# Fitting a Minibinder to Bacterial Methionine–tRNA Ligase

This site on bacterial methionine–tRNA ligase mixes nonpolar side chains with charged residues and exposed loop backbone. A binder must cover the former without stranding polar groups that would otherwise bond to water.

Target sequence: MISIEDFLRVELRVAVIKHAEPHPNADKLLVLKIDAGDGNQERQIVAGIKNYYTPEELIGKQIVIVNNLAPSVIRGVESQGMLLAAKDAEKLAILTTEKNVQPGSGIQ

Starting minibinder, 89 residues: SEEALKELEALQDEFFDELEKSDDPYAGYYLSRGGHMFSFVKQKLENGVNVDVKAFYKKIKEAIKDPEKFQQLFNEMLIAFIDYQEENQ

A model of the two together, with the target as the first chain:
Amino acid sequence: MISIEDFLRVELRVAVIKHAEPHPNADKLLVLKIDAGDGNQERQIVAGIKNYYTPEELIGKQIVIVNNLAPSVIRGVESQGMLLAAKDAEKLAILTTEKNVQPGSGIQ
Amino acid sequence: SEEALKELEALQDEFFDELEKSDDPYAGYYLSRGGHMFSFVKQKLENGVNVDVKAFYKKIKEAIKDPEKFQQLFNEMLIAFIDYQEENQ
């Protein structure tokens, strides 16, 4: 069980996928370039969604990310955030906004 | 310590190799989220924080048996890591 204060420490933001490609060293991962409202600075994230989405269908999607996640290196590729998805045993669905908002918009 | 960091890296490689060959439909989820969890531990070790690497590995290996337990472990570690970063700013 977490407190409301614990929840508020996780910063969620909207980002837009600008580019997606297969991870060079992991068959189940994609490497995404995203706009998280950082001006001209794109971020790179690694996501375990390759079996559920083609790179082409991801371009332009608004997604929800954990913005204040320390960078990690996953099978040799840097990840500067994490997208949120709903998953059951059969399906994965990335979380998106129902209407478009600005990249970097906060989530309350 | 240097020894703990070497052990963590070896265990991370083992974890990733296991998941790459797994037929578990959650394997990609475990790979990406697990990568961040290993990074949380690595950063603490690099800054001189004593972390029981074997205990962590045991927890994550148990957690990949149940997606809900894995999500719970990840959430707990993320919050703890954010607290760590704030205390060391």

All structures and binding effects here are computed estimates, and none has been tested experimentally. Each round makes one mutation in the current lead, the best design so far, and only improvements are carried forward.

## The rim of the interface

Round 1 evaluates glutamate 20 to tryptophan in the binder's first helix, and the result is a far looser predicted binder than the starting design. Glu20 rests against target Ala26 and hydrogen-bonds to the backbone of target Asp27, despite their like charges, while its own backbone bonds to target Lys28. The tryptophan variant cannot be placed reliably on the target, so lost polar bonding and excess bulk are only possible causes.

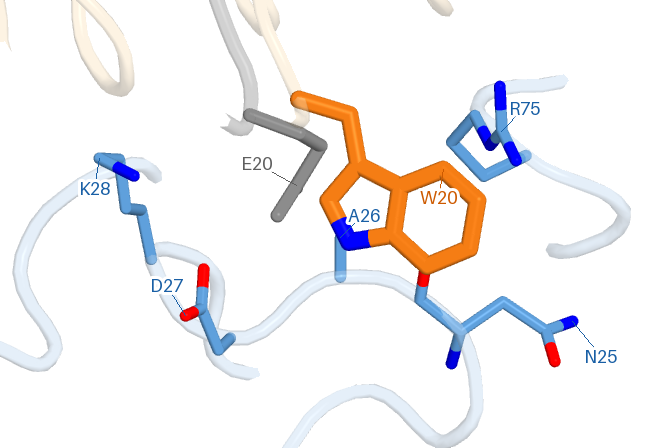
Glutamate 20 (gray) to tryptophan (orange), with target Ala26, Asp27, Lys28 and Arg75 in blue. In every panel, a dashed line is a polar contact in that particular model; only those that persist from model to model count as bonds in the text.

If proline 25 to glutamate goes ahead in round 2, the current lead is expected to be matched as a binder. This residue, in the loop before helix 2, uses its backbone to bond to target Tyr52 and Lys87. Glutamate keeps the Tyr52 bond and engages Lys87 through a salt bridge instead, apparently an even trade.

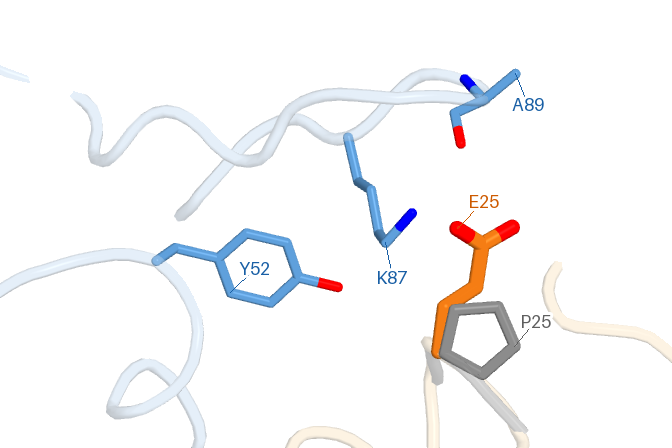
Proline 25 to glutamate, with target Tyr52, Lys87 and Ala89.

If you mutate tyrosine 26 to arginine in round 3, predicted binding stays put. At the start of helix 2, the tyrosine lies against target Lys87, Asp88 and Ala89 and bonds to backbone there. Arginine only grazes target Tyr52 and Ala89, but binder Tyr29 now meets target Lys87, which may compensate.

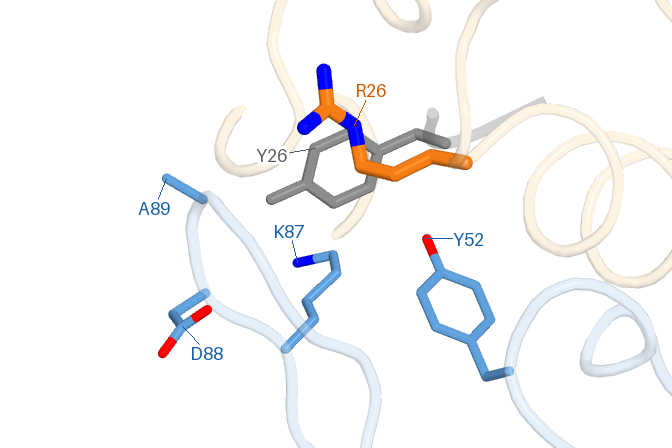
Tyrosine 26 to arginine, with target Tyr52, Lys87, Asp88 and Ala89.

In round 4, isoleucine 79 to arginine in helix 4 is expected to leave affinity intact. Packing against target Ile2 largely disappears. Elsewhere, binder Tyr29 reaches target Lys87 and Leu92, and binder Ser32 bonds to the backbone of target Gly48. The lost contact may be minor, or offset by these gains.

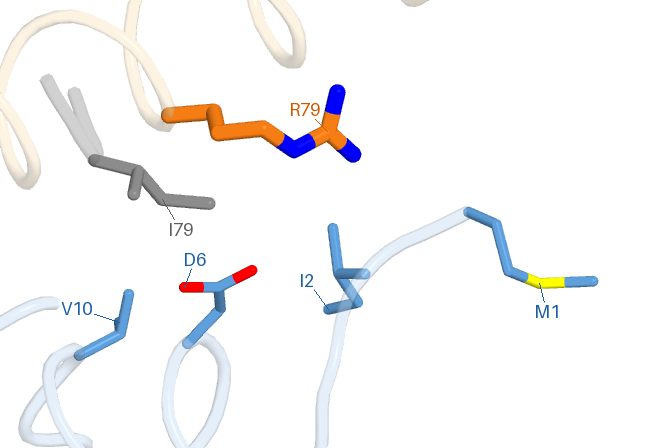
Isoleucine 79 to arginine, with target Met1, Ile2, Asp6 and Val10.

Round 5 evaluates proline 25 to glutamine, and the variant is modeled to bind as tightly as the current lead. The backbone bond to target Tyr52 persists, while that to target Lys87 gives way to a bond from the amide to the backbone of target Ala89. Binder Tyr29 gains target Lys87, and binder Ile82 loses target Val10. Proline's ring seems dispensable here.

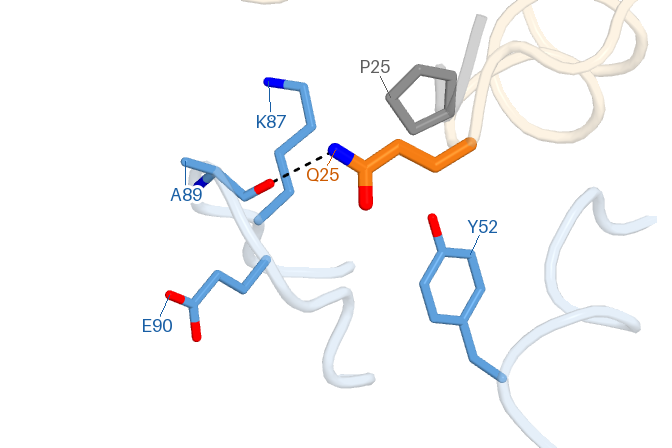
Proline 25 to glutamine, with target Tyr52, Lys87, Ala89 and Glu90.

## The binding faces of helices 2 and 4

If leucine 31 to arginine goes ahead in round 6, the current lead is predicted to be much the better binder. Leu31, in helix 2, leans on target Lys28, whose long hydrocarbon stem suits a nonpolar neighbor. Arginine would bring positive charge close to that lysine. Repulsion is plausible, although the variant yields no dependable complex in which to check it.

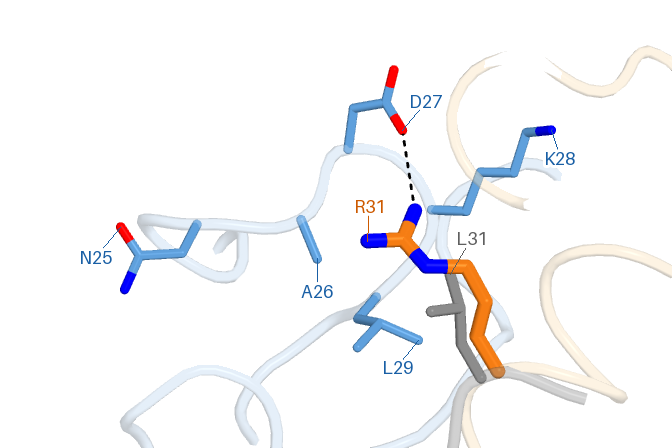
Leucine 31 to arginine, with target Asp27, Lys28 and Leu29.

If you mutate tyrosine 29 to isoleucine in round 7, predicted binding goes up. The tyrosine merely brushes target Gly48, whereas isoleucine settles against target Lys87 and Leu92, suggesting that a compact aliphatic group fits this part of helix 2 better. Other contacts shift too: binder Phe81 replaces binder Phe40 against target Leu69, and hydrogen bonds rearrange around binder Arg33, Gly35 and His36. Ile29 enters the current lead.

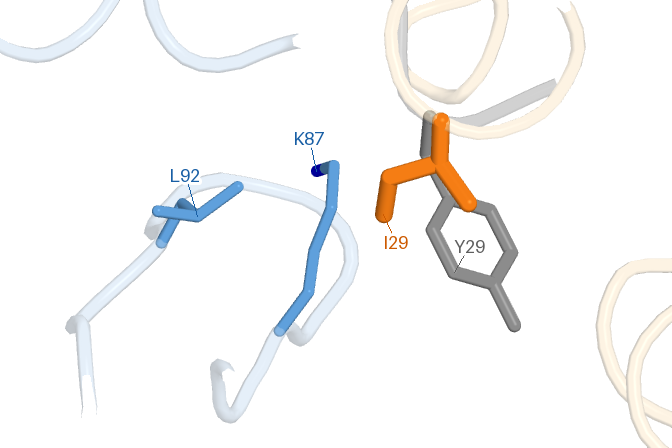
Tyrosine 29 to isoleucine, with target Lys87 and Leu92.

In round 8, isoleucine 82 to asparagine in helix 4 is expected to lower affinity. Isoleucine covers target Arg9 and Val10, but asparagine retains only Arg9. A polar amide is a poor partner for valine's methyl groups, and the lost hydrophobic contact probably explains the decline. Ile82 stays.

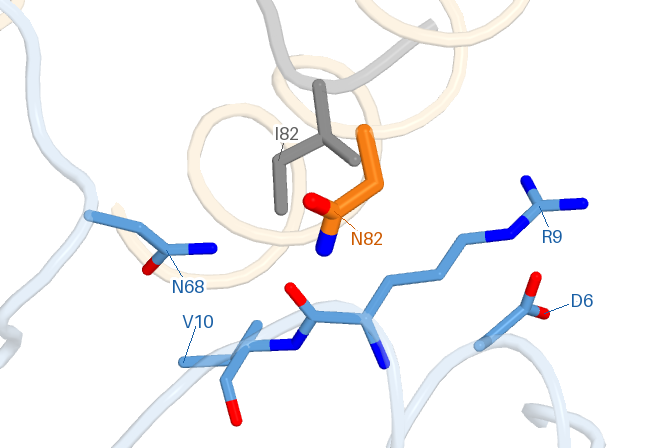
Isoleucine 82 to asparagine, with target Arg9, Val10 and Asn68.

Round 9 evaluates glutamine 43 to threonine, giving a binder predicted to be as tight as the current lead. Late in helix 2, glutamine only skims target Ala70, and threonine makes no lasting contact. Despite some reshuffling around target Leu69 and Ala70, this position appears to have little to lose.

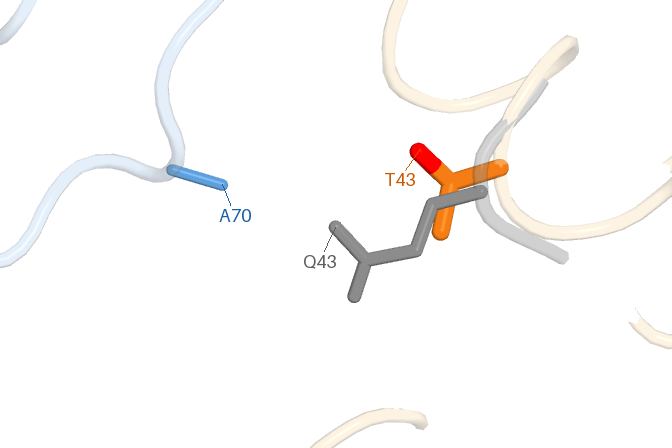
Glutamine 43 to threonine, with target Ala70.

With tyrosine 26 to phenylalanine in round 10, the current lead is matched in computed binding. Tyr26 by now rests only on target Lys87. Without its hydroxyl, the ring also reaches target Ala89, Glu90 and Leu92. However, binder Ile29 loses target Lys87, and the backbone of binder Leu19 releases target Lys28, perhaps canceling the gain.

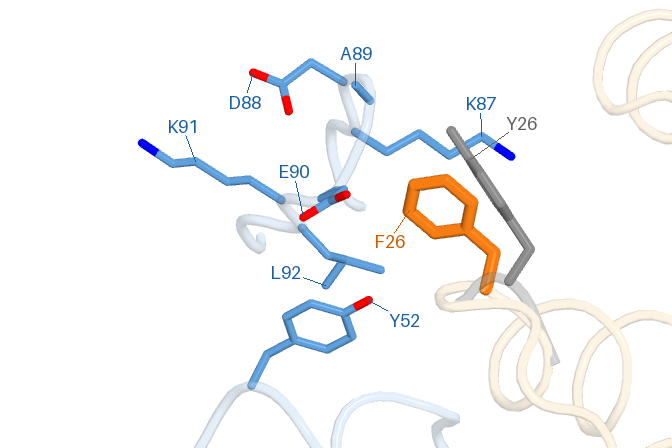
Tyrosine 26 to phenylalanine, with target Lys87, Ala89, Glu90 and Leu92.

If you mutate tyrosine 26 to aspartate in round 11, modeled binding holds steady. Aspartate stays against target Lys87, forms a salt bridge with it and hydrogen-bonds to target Tyr52, while the backbone bond from binder Leu19 is again lost. Aromatic, basic and acidic residues all fare alike here, which suggests a permissive position. Tyr26 stays.

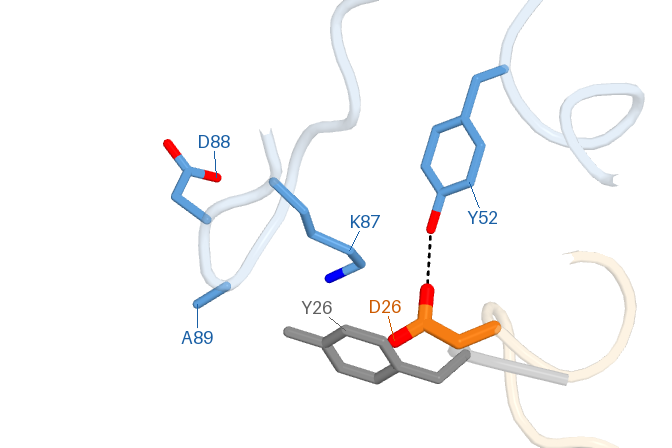
Tyrosine 26 to aspartate, with target Tyr52, Lys87 and Asp88.

## Helix 2 across the target's strands and loops

In round 12, histidine 36 to arginine is expected to preserve affinity. Histidine sits against target Leu69, Ser72 and Ser79, bonding to Ser79 and to the target backbone at Ala70 and Gly81. Arginine reproduces most of this and adds a bond to Ser72 as binder Gly35 loses its own. The similar polar network may explain the similar result.

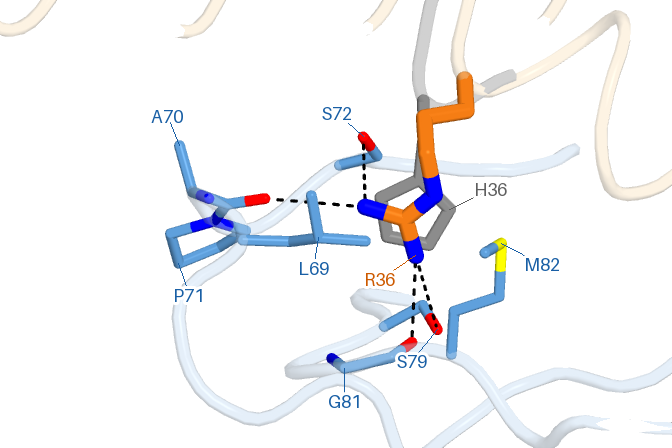
Histidine 36 to arginine, with target Leu69, Ala70, Ser72, Ser79 and Gly81.

Round 13 evaluates histidine 36 to proline, and the result is a tighter predicted binder than the current lead. Proline keeps the packing against target Leu69 and Ser72 but surrenders all of histidine's hydrogen bonds, and binder Gly35 also releases target Ser72. The contacts do not explain the gain. Proline usually disrupts helices, but here it may favor a useful local shape or avoid the cost of burying polar atoms. Pro36 is carried forward.

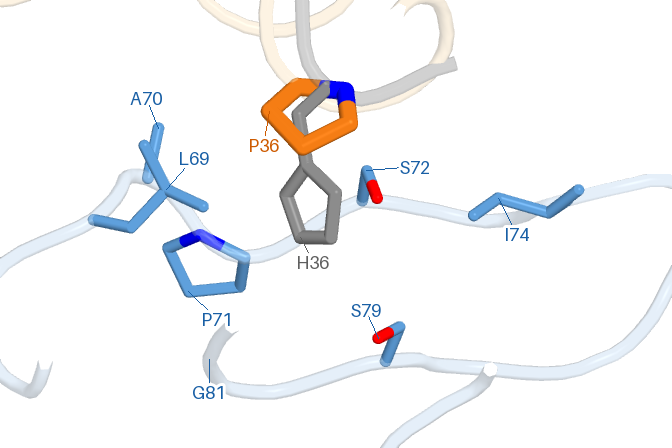
Histidine 36 to proline, with target Leu69, Ser72, Ser79 and Gly81.

If serine 32 to valine goes ahead in round 14, the current lead is expected to be equaled. Serine rests on target Ala47, and valine extends that contact to target Val46 and Met82. Meanwhile, binder Leu31 leaves target Lys28 and binder Phe81 leaves target Leu69, possibly offsetting the added nonpolar contact. The current lead is unchanged.

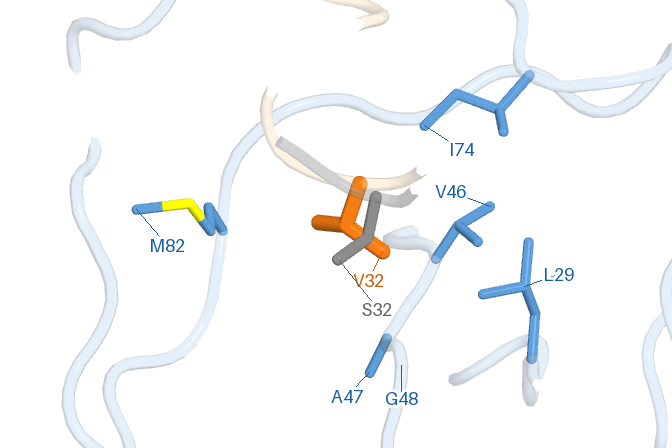
Serine 32 to valine, with target Val46, Ala47 and Met82.

If you mutate glycine 28 to phenylalanine in round 15, predicted binding drops sharply. Glycine, with no side chain, lies just within reach of target Lys28, Leu29 and Gly48. No trustworthy bound arrangement emerges for the variant. The helix probably passes too close to the target here to admit a ring.

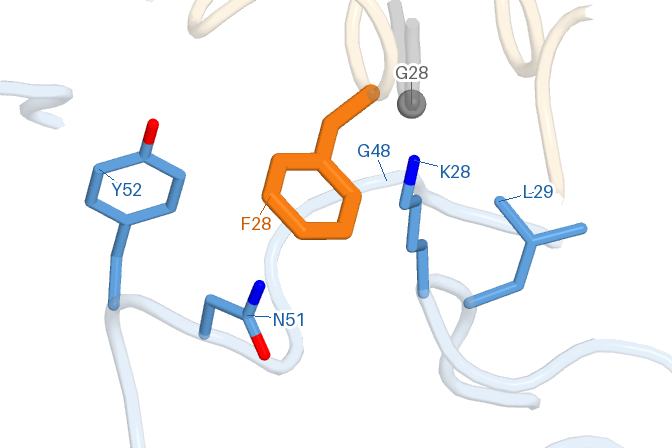
Glycine 28 to phenylalanine, with target Lys28, Leu29, Gly48 and Tyr52.

In round 16, glycine 28 to methionine is expected to lower affinity greatly. Where glycine made only glancing contact, this flexible chain presses against target Lys28, Gly48, Ile49, Asn51 and Tyr52. Yet binder Leu19 loses its backbone bond to target Lys28, and binder Ile29 parts from target Lys87. Both replacements suggest that bulk here unseats the binder, even when it touches more of the target.

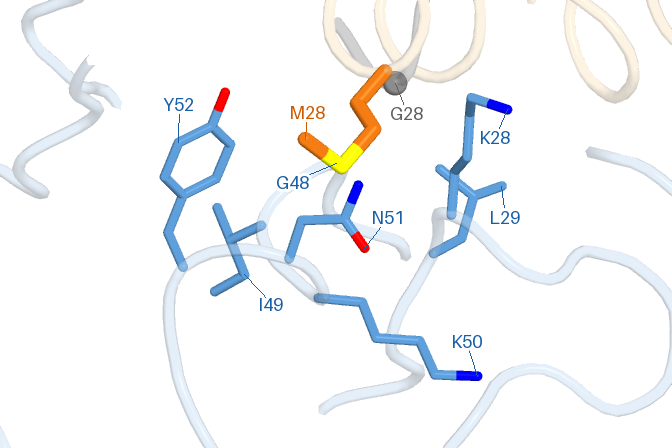
Glycine 28 to methionine, with target Lys28, Gly48, Ile49, Asn51 and Tyr52.

## Helix 4 and the adjoining nonpolar surface

Round 17 evaluates aspartate 83 to lysine in helix 4, and the variant is modeled to bind more tightly than the current lead. Aspartate forms a salt bridge with target Arg9. Lysine pairs with target Asp6 instead and lies along Arg9 despite their shared charge, so its length may help by combining an ion pair with packing. Binder Phe40 also regains target Leu69, while binder Phe81 loses target Leu69 and Ala70. Lys83 joins the current lead.

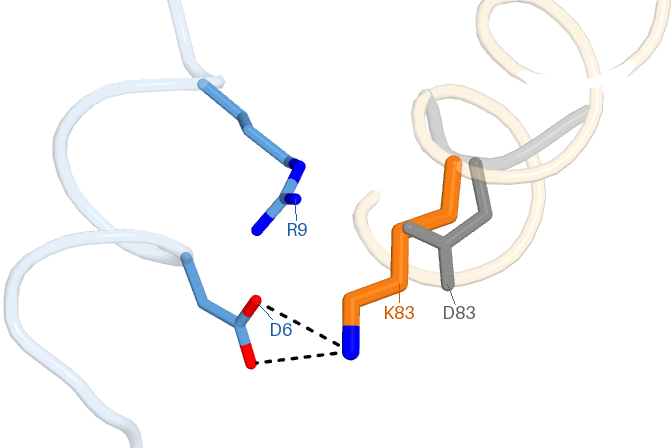
Aspartate 83 to lysine, with target Asp6 and Arg9.

If serine 32 to valine goes ahead on this background in round 18, the current lead is predicted to be outperformed. Valine again adds target Val46 and Met82 to serine's contact with Ala47. This time binder Phe74 gains target Leu69, binder Leu78 gains target Val66, and binder Glu20 gains target Arg75, although binder Ile29, Leu31 and Phe40 lose some packing. Only Lys83 distinguishes this sequence from that of round 14, so valine's benefit may depend on how helix 4 sits. Val32 is kept.

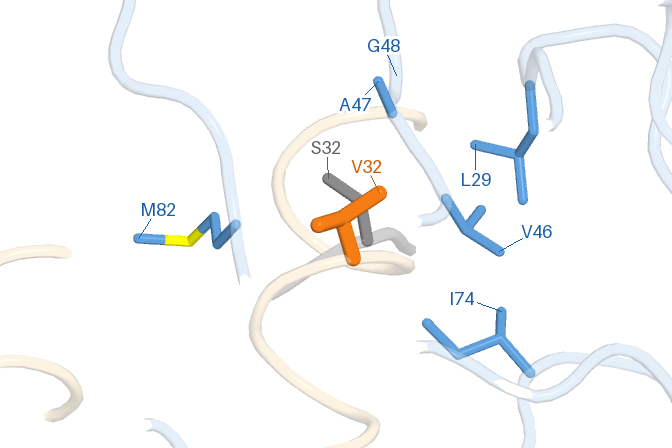
Serine 32 to valine, with target Val46, Ala47, Ile74 and Met82.

If you mutate isoleucine 79 to leucine in round 19, predicted binding stays level. Ile79 now lies against target Asp6, and leucine does the same. As with arginine earlier, this helix 4 position shows little preference, and isoleucine remains.

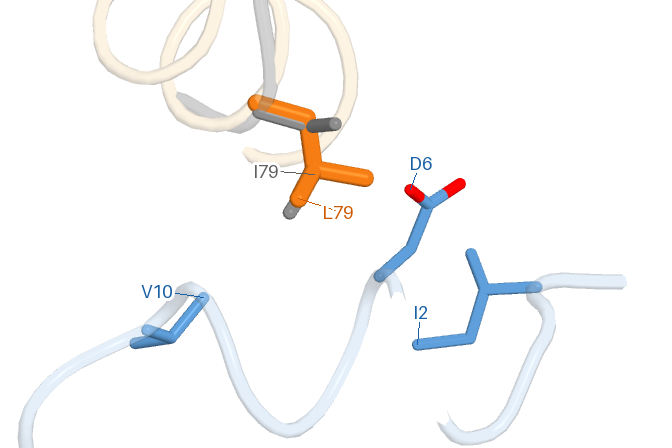
Isoleucine 79 to leucine, with target Ile2, Asp6 and Val10.

## The whole interface

The best design combines tyrosine 29 to isoleucine, serine 32 to valine, histidine 36 to proline and aspartate 83 to lysine. It is predicted to bind far better than the start, and its interface is modeled with confidence.

Final sequence: SEEALKELEALQDEFFDELEKSDDPYAGIYLVRGGPMFSFVKQKLENGVNVDVKAFYKKIKEAIKDPEKFQQLFNEMLIAFIKYQEENQ

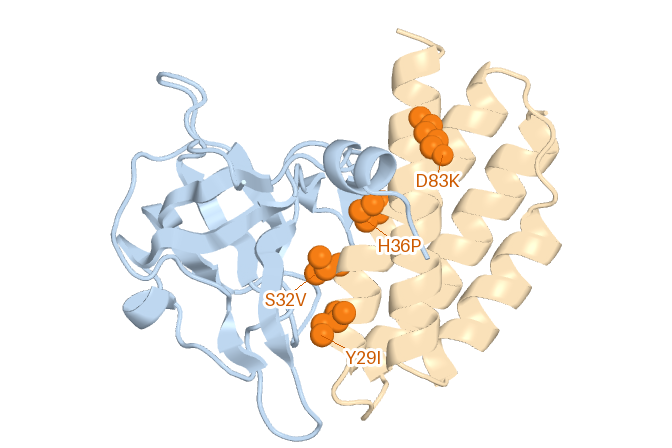
The final complex, with the target pale blue, the binder pale orange and side chains that differ from the start as orange spheres.

The predictions favor compact nonpolar side chains along the binder's helix 2: isoleucine at 29, leucine at 31, valine at 32 against target Val46, Ala47 and Met82, and proline at 36 against target Leu69 and Ser72. On helix 4, they favor hydrophobic Ile82 over target Val10 and a lysine at 83 that reaches target Asp6. Binder Phe74 and Leu78 add nonpolar packing, while binder Asp17 and Glu86 pair with target Arg75 and Arg9, respectively, though no round tests their contributions.

Near target Lys28, the models favor keeping the binder's glutamate at 20 and glycine at 28, and avoiding tryptophan at 20, bulk at 28 and arginine at 31. They also disfavor polar asparagine at binder position 82. Positions 25, 26, 43 and 79 tolerate every replacement tried and appear to offer the most freedom.